Interviewer: The target is a PaaI family thioesterase from Actinomycetes: MTTTNPHRTARTLHTLVPAAHTLGIDVLSWTPAETRLRLAWARELCTAEGVLHGGVLMTLADTAGAACAYVGLPDGATTTTIESKTNFFRSVGHGDVVAFARPLHRGRNIIVVGTDLTDSADRPVAHVVQSQTVSTG

The starting antibody Fv, numbered sequentially along each chain, is: VH: EVQLLESGGGLVQPGGSLRLSCAASGFTFSSYRMHWVRQAPGKGLEWVSSISKDGSYTYYNYKVKGRFTISRDNSKNTLYLQMNSLRAEDTAVYYCARTHTRFGLIWGQGTMVTVSS VL: DIQMTQSPSSVSASVGDRVTITCRASQGIFDLLAWYQQKPGKAPKLLIYAASTLQSGVPSRFSGSGSGTDFTLTISSLQPEDFATYYCQQSLDIPLTFGQGTRLEIK

Predicted starting complex, target first:
Amino acid sequence: MTTTNPHRTARTLHTLVPAAHTLGIDVLSWTPAETRLRLAWARELCTAEGVLHGGVLMTLADTAGAACAYVGLPDGATTTTIESKTNFFRSVGHGDVVAFARPLHRGRNIIVVGTDLTDSADRPVAHVVQSQTVSTG
Amino acid sequence: EVQLLESGGGLVQPGGSLRLSCAASGFTFSSYRMHWVRQAPGKGLEWVSSISKDGSYTYYNYKVKGRFTISRDNSKNTLYLQMNSLRAEDTAVYYCARTHTRFGLIWGQGTMVTVSS
Amino acid sequence: DIQMTQSPSSVSASVGDRVTITCRASQGIFDLLAWYQQKPGKAPKLLIYAASTLQSGVPSRFSGSGSGTDFTLTISSLQPEDFATYYCQQSLDIPLTFGQGTRLEIK
């Protein structure tokens, strides 16, 4: 189920994750079932070869996975990432990257999120799996 | 409960045109790259065309480039394939397909196109 | 373009047999490989994605392995409903490309 909620905006994301503001990460959709974030190629985010730094891609994916896990939690609940693994398939030398995060498992104590990164031509860039613990206060 | 339902197939003479449609339901259509894949009778699977989720990039098999046009209408959850200048070798079942997790495909039921005098 | 080569082109086997089908990519595709089953007159059905992950509802007698260029689909004990044509497909790059297919027939 997808809902429109003013609290699921780029402003909210940037408040919760100031690094997302620094990198210019934008919100395309933000629901517990599907979360999509976008990052534009910029020279300042690249290696010397002019492709987006792997760590920048990892930050985009981590933000998308964490954002996906976060929504739908009860008030006062938080998550902490305990594991994240990235497989890189393709570099990005221009255009936008989209992170598409979806839960693989959403339990009481553990949420596992899979995130696919694609370039502006929708080609695979990376795949990330991350595990989050859930704490209630 | 992803559903892809192709329509618009039929019998057409060489040089003719057909427009295929694929009605999508059970998922957020605008979030997914879409494809057409065809299968000639008794033959294997052959990729025909792909279109990015917002429609800004299109890709074509060299055998159909210039004759076929893929498009989508995200407001109607519909994928299209305009096929012009049809040839006998275009005879096939045409499948609509959506990218699945880790880029496998989820397939529609197919629609038969027969190009024959 | 990434070429996908399946082997063998056909297999004749009996119920209960172990069957192995191979697929080779002309360049590395990581684990971005899917396997499909197709019965006559039907659409292809996704069996395995990411080289080794079973699609929901697929029996555990199906398994996939491999990464890079060499991939294998294994059916550990054939059942009557497994007689079909099997295709591999790479999804790293466009054009999407399929193996030629392997037809599995009852002996």

Designer: All structures and outcomes here are predicted rather than measured, and real binding may differ.

Interviewer: What happens with heavy-chain Y57N, where the tyrosine rests against target Ser120 and Ala121?

Designer: The mutant scores far below the start and is dropped. It cannot be placed reliably on the target, perhaps because this loop needs a ring to lean on.

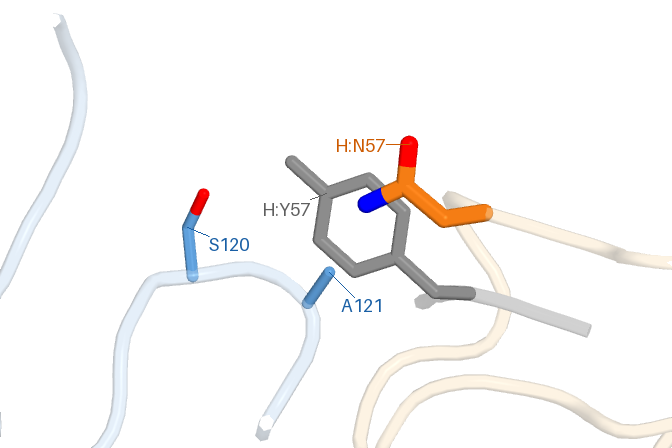
Heavy-chain Y57N beside Ser120 and Ala121, with the old side chain gray, the new one orange and target residues blue. Throughout, dashed lines are the polar contacts of just the one model drawn; the text follows the consensus of the predictions, so the two can differ.

Interviewer: And light-chain L92S? The leucine's backbone hydrogen-bonds to target Arg90.

Designer: It ranks far worse than the start, with no dependable pose, so leucine stays. Serine has the same backbone, so that bond doesn't explain the result.

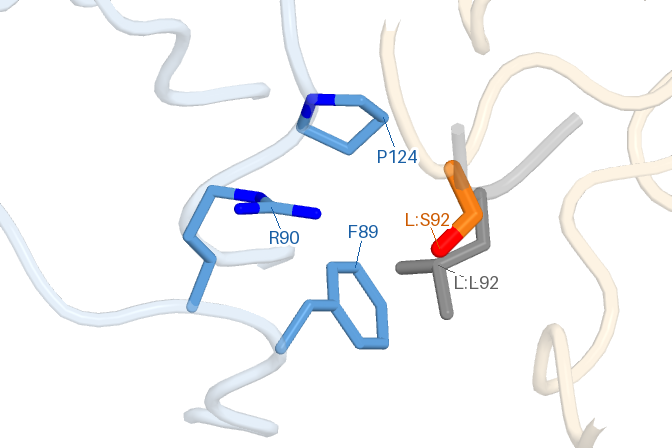
Light-chain L92S with target Phe89, Arg90 and Pro124.

Interviewer: What about heavy-chain K53Y and T101I with light-chain I94P?

Designer: Heavy-chain Lys53 makes a salt bridge and a backbone hydrogen bond with target Asp122, heavy-chain Thr101 hydrogen-bonds to target Arg102, and light-chain Ile94 has no consistent partner. The mutant scores above the start and becomes the working design.

The tyrosine, isoleucine and proline lie against target Arg36, Arg102 and Arg123, respectively. Heavy-chain Tyr32 and Tyr59 gain hydrogen bonds to target Glu34 and the Ala121 backbone, and heavy-chain Phe103 reaches target Asp116. Arginines offer carbon chains and flat faces that may suit this packing, though no single mutation can take the credit.

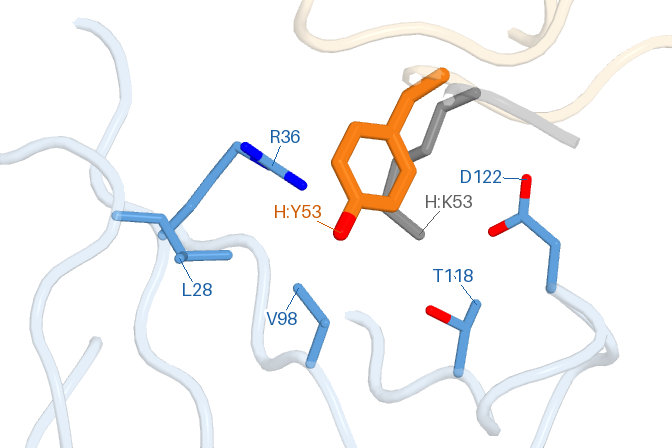
Heavy-chain K53Y with target Arg36, Val98 and Asp122.

Interviewer: How does heavy-chain R33H fare? The arginine touches target Asp122 and hydrogen-bonds to its backbone.

Designer: It ranks level with the working design and isn't kept. Histidine bonds to the target's Asp119 backbone and touches its Ser120 and Asp122, while heavy-chain His35 also bonds to that Asp122. Contacts lost by heavy-chain Tyr32, Tyr53 and Tyr59 may cancel those gains.

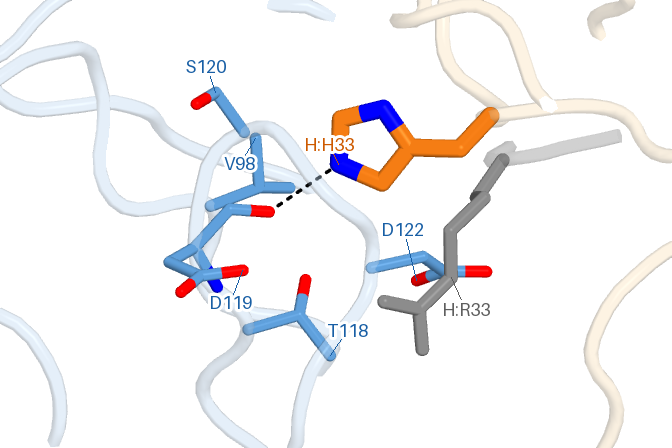
Heavy-chain R33H near target Asp119, Ser120 and Asp122, with the old binder overlaid on the new pose.

Interviewer: And heavy-chain R102S? That arginine lies against target His127, and its backbone bonds to target Asp116.

Designer: This is predicted to be helpful and joins the working design. Serine keeps the backbone bond and hydrogen-bonds to target His127. Heavy-chain Ile101 reaches target Leu104, although light-chain Pro94 leaves target Arg123. A small polar side chain probably fits more easily against these strands.

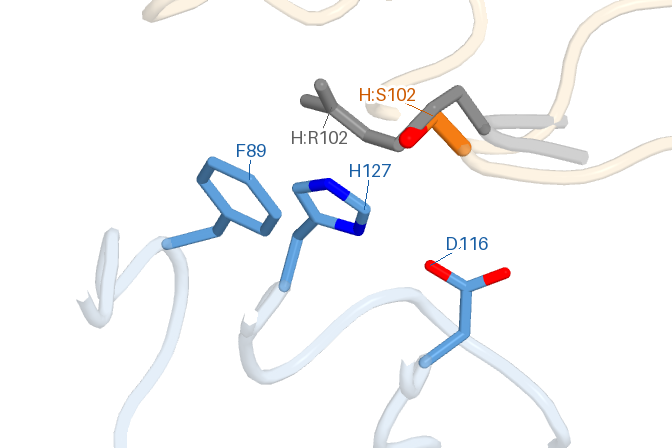
Heavy-chain R102S with target Phe89, Asp116 and His127.

Interviewer: What does pairing heavy-chain R33G and Y57H do?

Designer: The arginine now has a salt bridge to target Asp122 besides its earlier contacts, and the tyrosine still meets target Ser120 and Ala121. The pair ranks higher, and both are carried forward.

Glycine only grazes target Asp122, while histidine hydrogen-bonds to the target's Ser120 backbone and stays against Ala121. Heavy-chain Ile101 adds target Gly114. A ring that can also bond to the loop may help, as may the room glycine leaves, but their effects can't be separated.

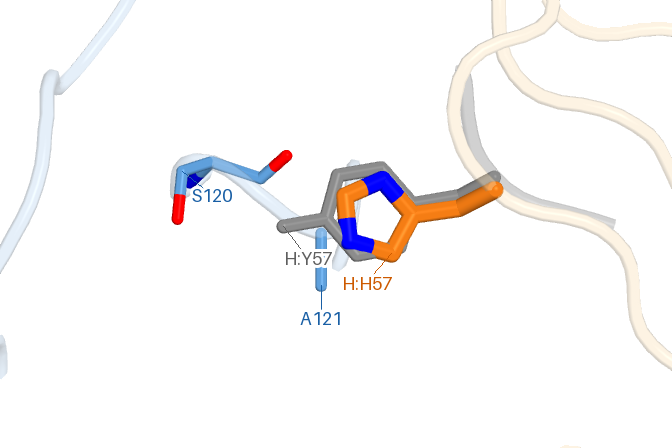
Heavy-chain Y57H with target Ser120 and Ala121.

Interviewer: How about heavy-chain Y32I and S52H? The tyrosine contacts target Glu34 and Phe100, and the serine target Asp122.

Designer: The mutant scores far below the working design and is set aside. Isoleucine meets target Arg36 instead, and histidine bonds to the backbones of target Ser120 and Asp122. Hydrogen bonds to target Glu34, His127 and Asn87 disappear, suggesting that the new contacts come at the expense of the wider fit.

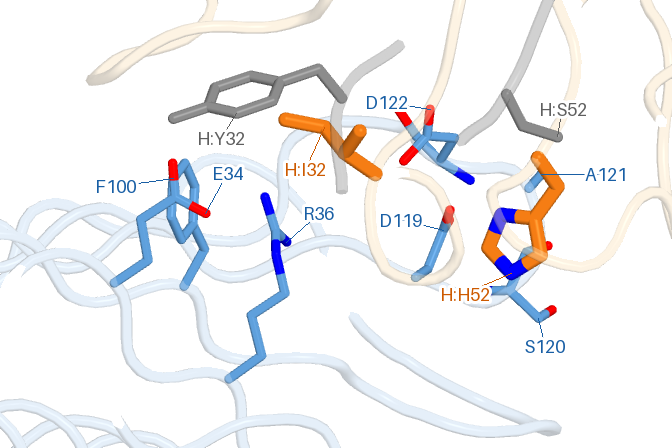
Heavy-chain Y32I and S52H with target Glu34, Arg36, Phe100, Ser120 and Asp122.

Interviewer: And heavy-chain H100M, where histidine only brushes target Arg102 and Asp116?

Designer: It ranks lower, so histidine stays. Methionine makes equally little contact. Heavy-chain Tyr32 gains a bond to target Arg102 but loses its packing against target Glu34, and heavy-chain Ile101 leaves target Leu104 and Gly114. The histidine may help shape its own loop.

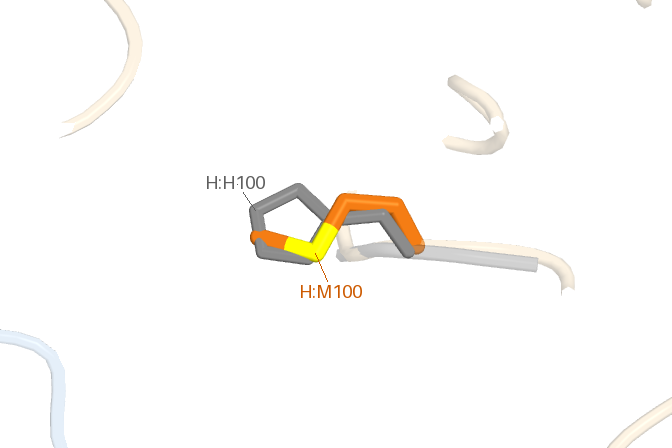
Heavy-chain H100M, with no target residue near enough to draw.

Interviewer: What comes of heavy-chain F103I with light-chain L32F and Y49W?

Designer: The original phenylalanine covers target Asp116, Thr118 and Pro124, the leucine meets target Phe89 and Pro124, and the framework tyrosine skims target Leu104. The combination is predicted to be very harmful and is discarded. No trustworthy pose emerges, so disturbed packing around target Pro124 is only a guess.

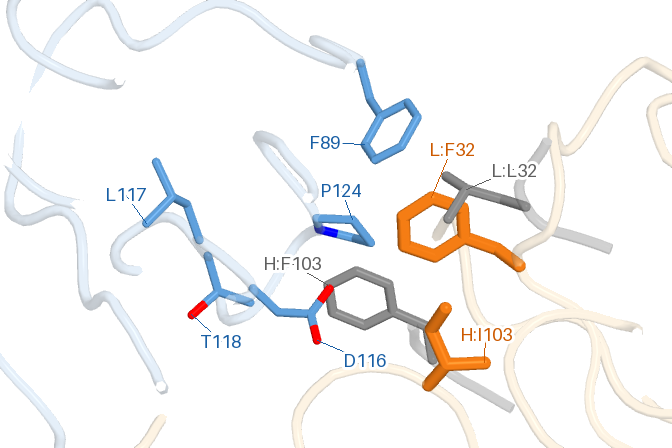
Light-chain L32F and heavy-chain F103I with target Phe89, Asp116, Thr118 and Pro124.

Interviewer: And heavy-chain T28H? The threonine hardly reaches target Glu34.

Designer: It is predicted to be harmless but brings no gain, and isn't adopted. Histidine is just as peripheral, which may explain this, although heavy-chain Ile101 loses target Gly114.

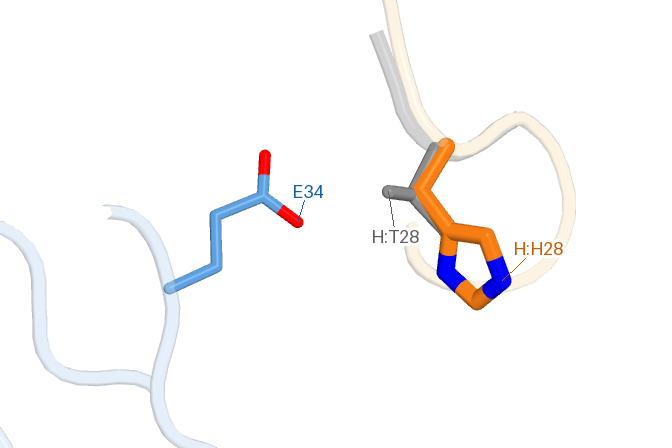
Heavy-chain T28H with target Glu34.

Interviewer: What about heavy-chain S31F with light-chain F30L and S91G?

Designer: Heavy-chain Ser31 sits against target Arg36 and Phe100, light-chain Phe30 meets target Phe89, and light-chain Ser91 grazes target Pro124. The mutant ranks worse, leaving the working design unchanged.

The new phenylalanine adds target Ser29 and Glu34, both light-chain positions keep their partners, and heavy-chain Ile101 loses target Gly114. These contacts don't clearly explain the drop.

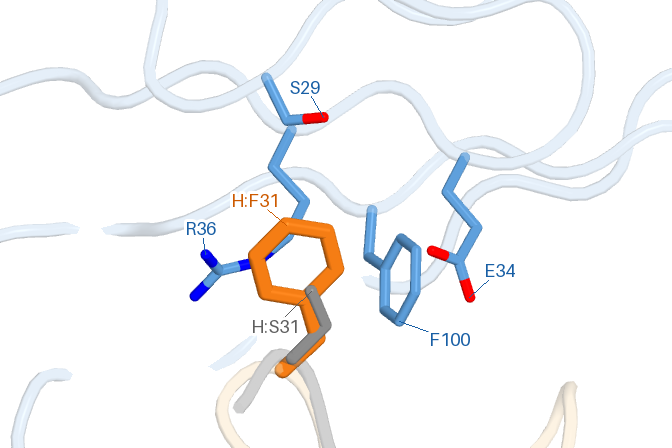
Heavy-chain S31F with target Ser29, Glu34, Arg36 and Phe100.

Interviewer: Suppose heavy-chain S31D comes with light-chain F30L and Y49F, where the old residues touch target Arg36 and Phe100, Phe89 and, faintly, Leu104, respectively?

Designer: That scores far below the working design and is dropped. Aspartate forms a salt bridge with target Arg36 but sits near the negatively charged target Glu34. The mutated light-chain positions keep their contacts, while target His127 bonds to light-chain Asp31 instead of heavy-chain Ser102. Charge repulsion may contribute, though it isn't isolated.

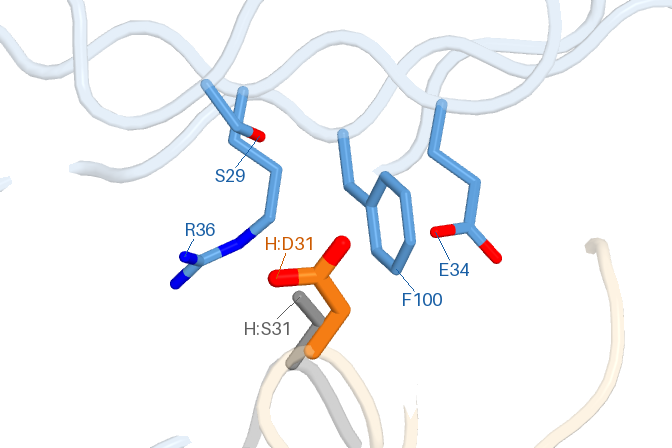
Heavy-chain S31D with target Glu34, Arg36 and Phe100.

Interviewer: And heavy-chain F103Y with light-chain D31S? The phenylalanine rests on target Asp116, Thr118 and Pro124, and the aspartate hydrogen-bonds to target Asn87.

Designer: The pair ranks far lower, and neither is kept. Tyrosine bonds to the target's Leu117 backbone but leaves Asp116, serine finds no stable partner, and heavy-chain Tyr32 and Ile101 lose some packing. Accommodating the hydroxyl, losing the aspartate's bond, or both could be responsible.

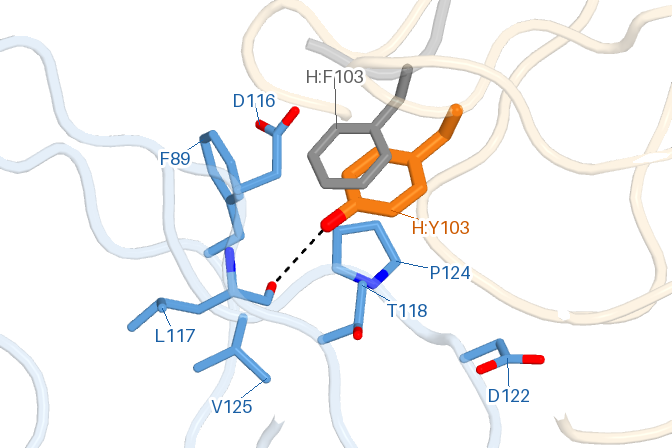
Heavy-chain F103Y with target Asp116, Leu117, Thr118 and Pro124.

Interviewer: How do heavy-chain H57Y and F103L fare with light-chain L92F?

Designer: Beforehand, the histidine bonds to target Ser120, the phenylalanine covers that same patch, and the leucine's backbone bonds to target Arg90. Together the mutations are predicted to be very harmful, so the working design stands.

Tyrosine loses the bond to target Ser120, and the new leucine misses target Asp116. Light-chain Phe92 keeps the backbone bond and adds packing against target Arg90, but the losses apparently outweigh such gains.

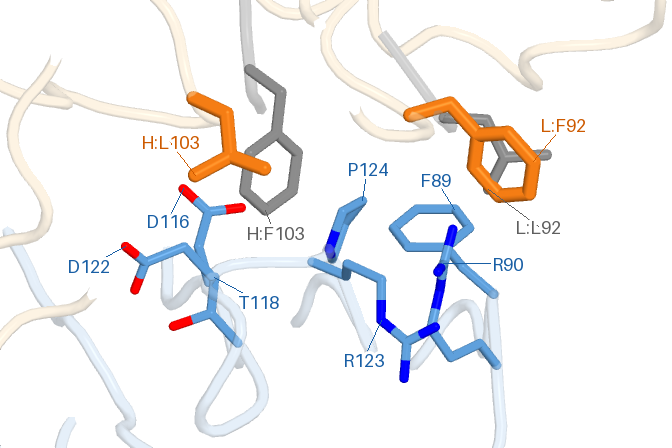
Heavy-chain F103L and light-chain L92F with target Arg90, Asp116, Thr118 and Pro124.

Interviewer: Which design ranks highest overall?

Designer: The one carrying heavy-chain R33G, K53Y, Y57H, T101I and R102S with light-chain I94P. It scores far above the start, with a confidently predicted interface.

Its sequence is: VH: EVQLLESGGGLVQPGGSLRLSCAASGFTFSSYGMHWVRQAPGKGLEWVSSISYDGSHTYYNYKVKGRFTISRDNSKNTLYLQMNSLRAEDTAVYYCARTHISFGLIWGQGTMVTVSS VL: DIQMTQSPSSVSASVGDRVTITCRASQGIFDLLAWYQQKPGKAPKLLIYAASTLQSGVPSRFSGSGSGTDFTLTISSLQPEDFATYYCQQSLDPPLTFGQGTRLEIK

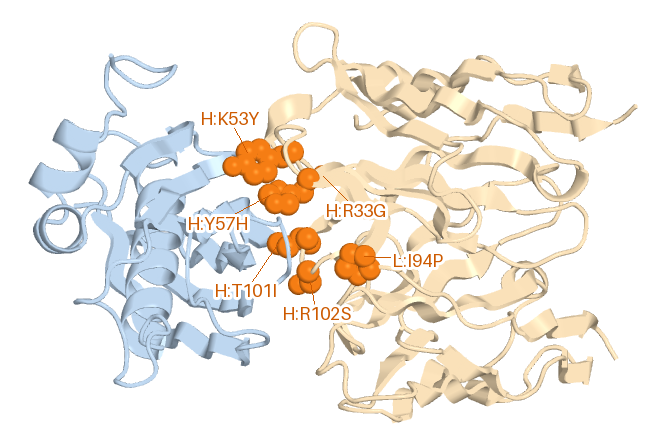
The final complex, with the target pale blue, the binder pale orange and side chains that differ from the start as orange spheres.

Interviewer: What does this target want from a binder?

Designer: Against the target's strands, the predictions favor heavy-chain residues that are hydrophobic at 101, small and polar at 102, and phenylalanine at 103, with His100 alongside. Only the serine's benefit is shown in isolation. They also favor heavy-chain Tyr32 and Tyr53 against target Glu34, Phe100 and Arg36, and hydrogen-bonding rings, heavy-chain His57 and Tyr59, at the target's Ser120 and Ala121 backbone.

Nonpolar light-chain Phe30 and Leu32 cover target Phe89, light-chain Asp31 bonds to target Asn87, and light-chain Leu92 and Asp93 hold target Arg90 through a backbone bond and a salt bridge.

The predictions argue against heavy-chain Y57N and H100M and light-chain L92S. Less certainly, since these come in combinations, they disfavor replacing heavy-chain Tyr32 or Phe103, bulk at heavy-chain 31 or 52, and negative charge beside target Glu34.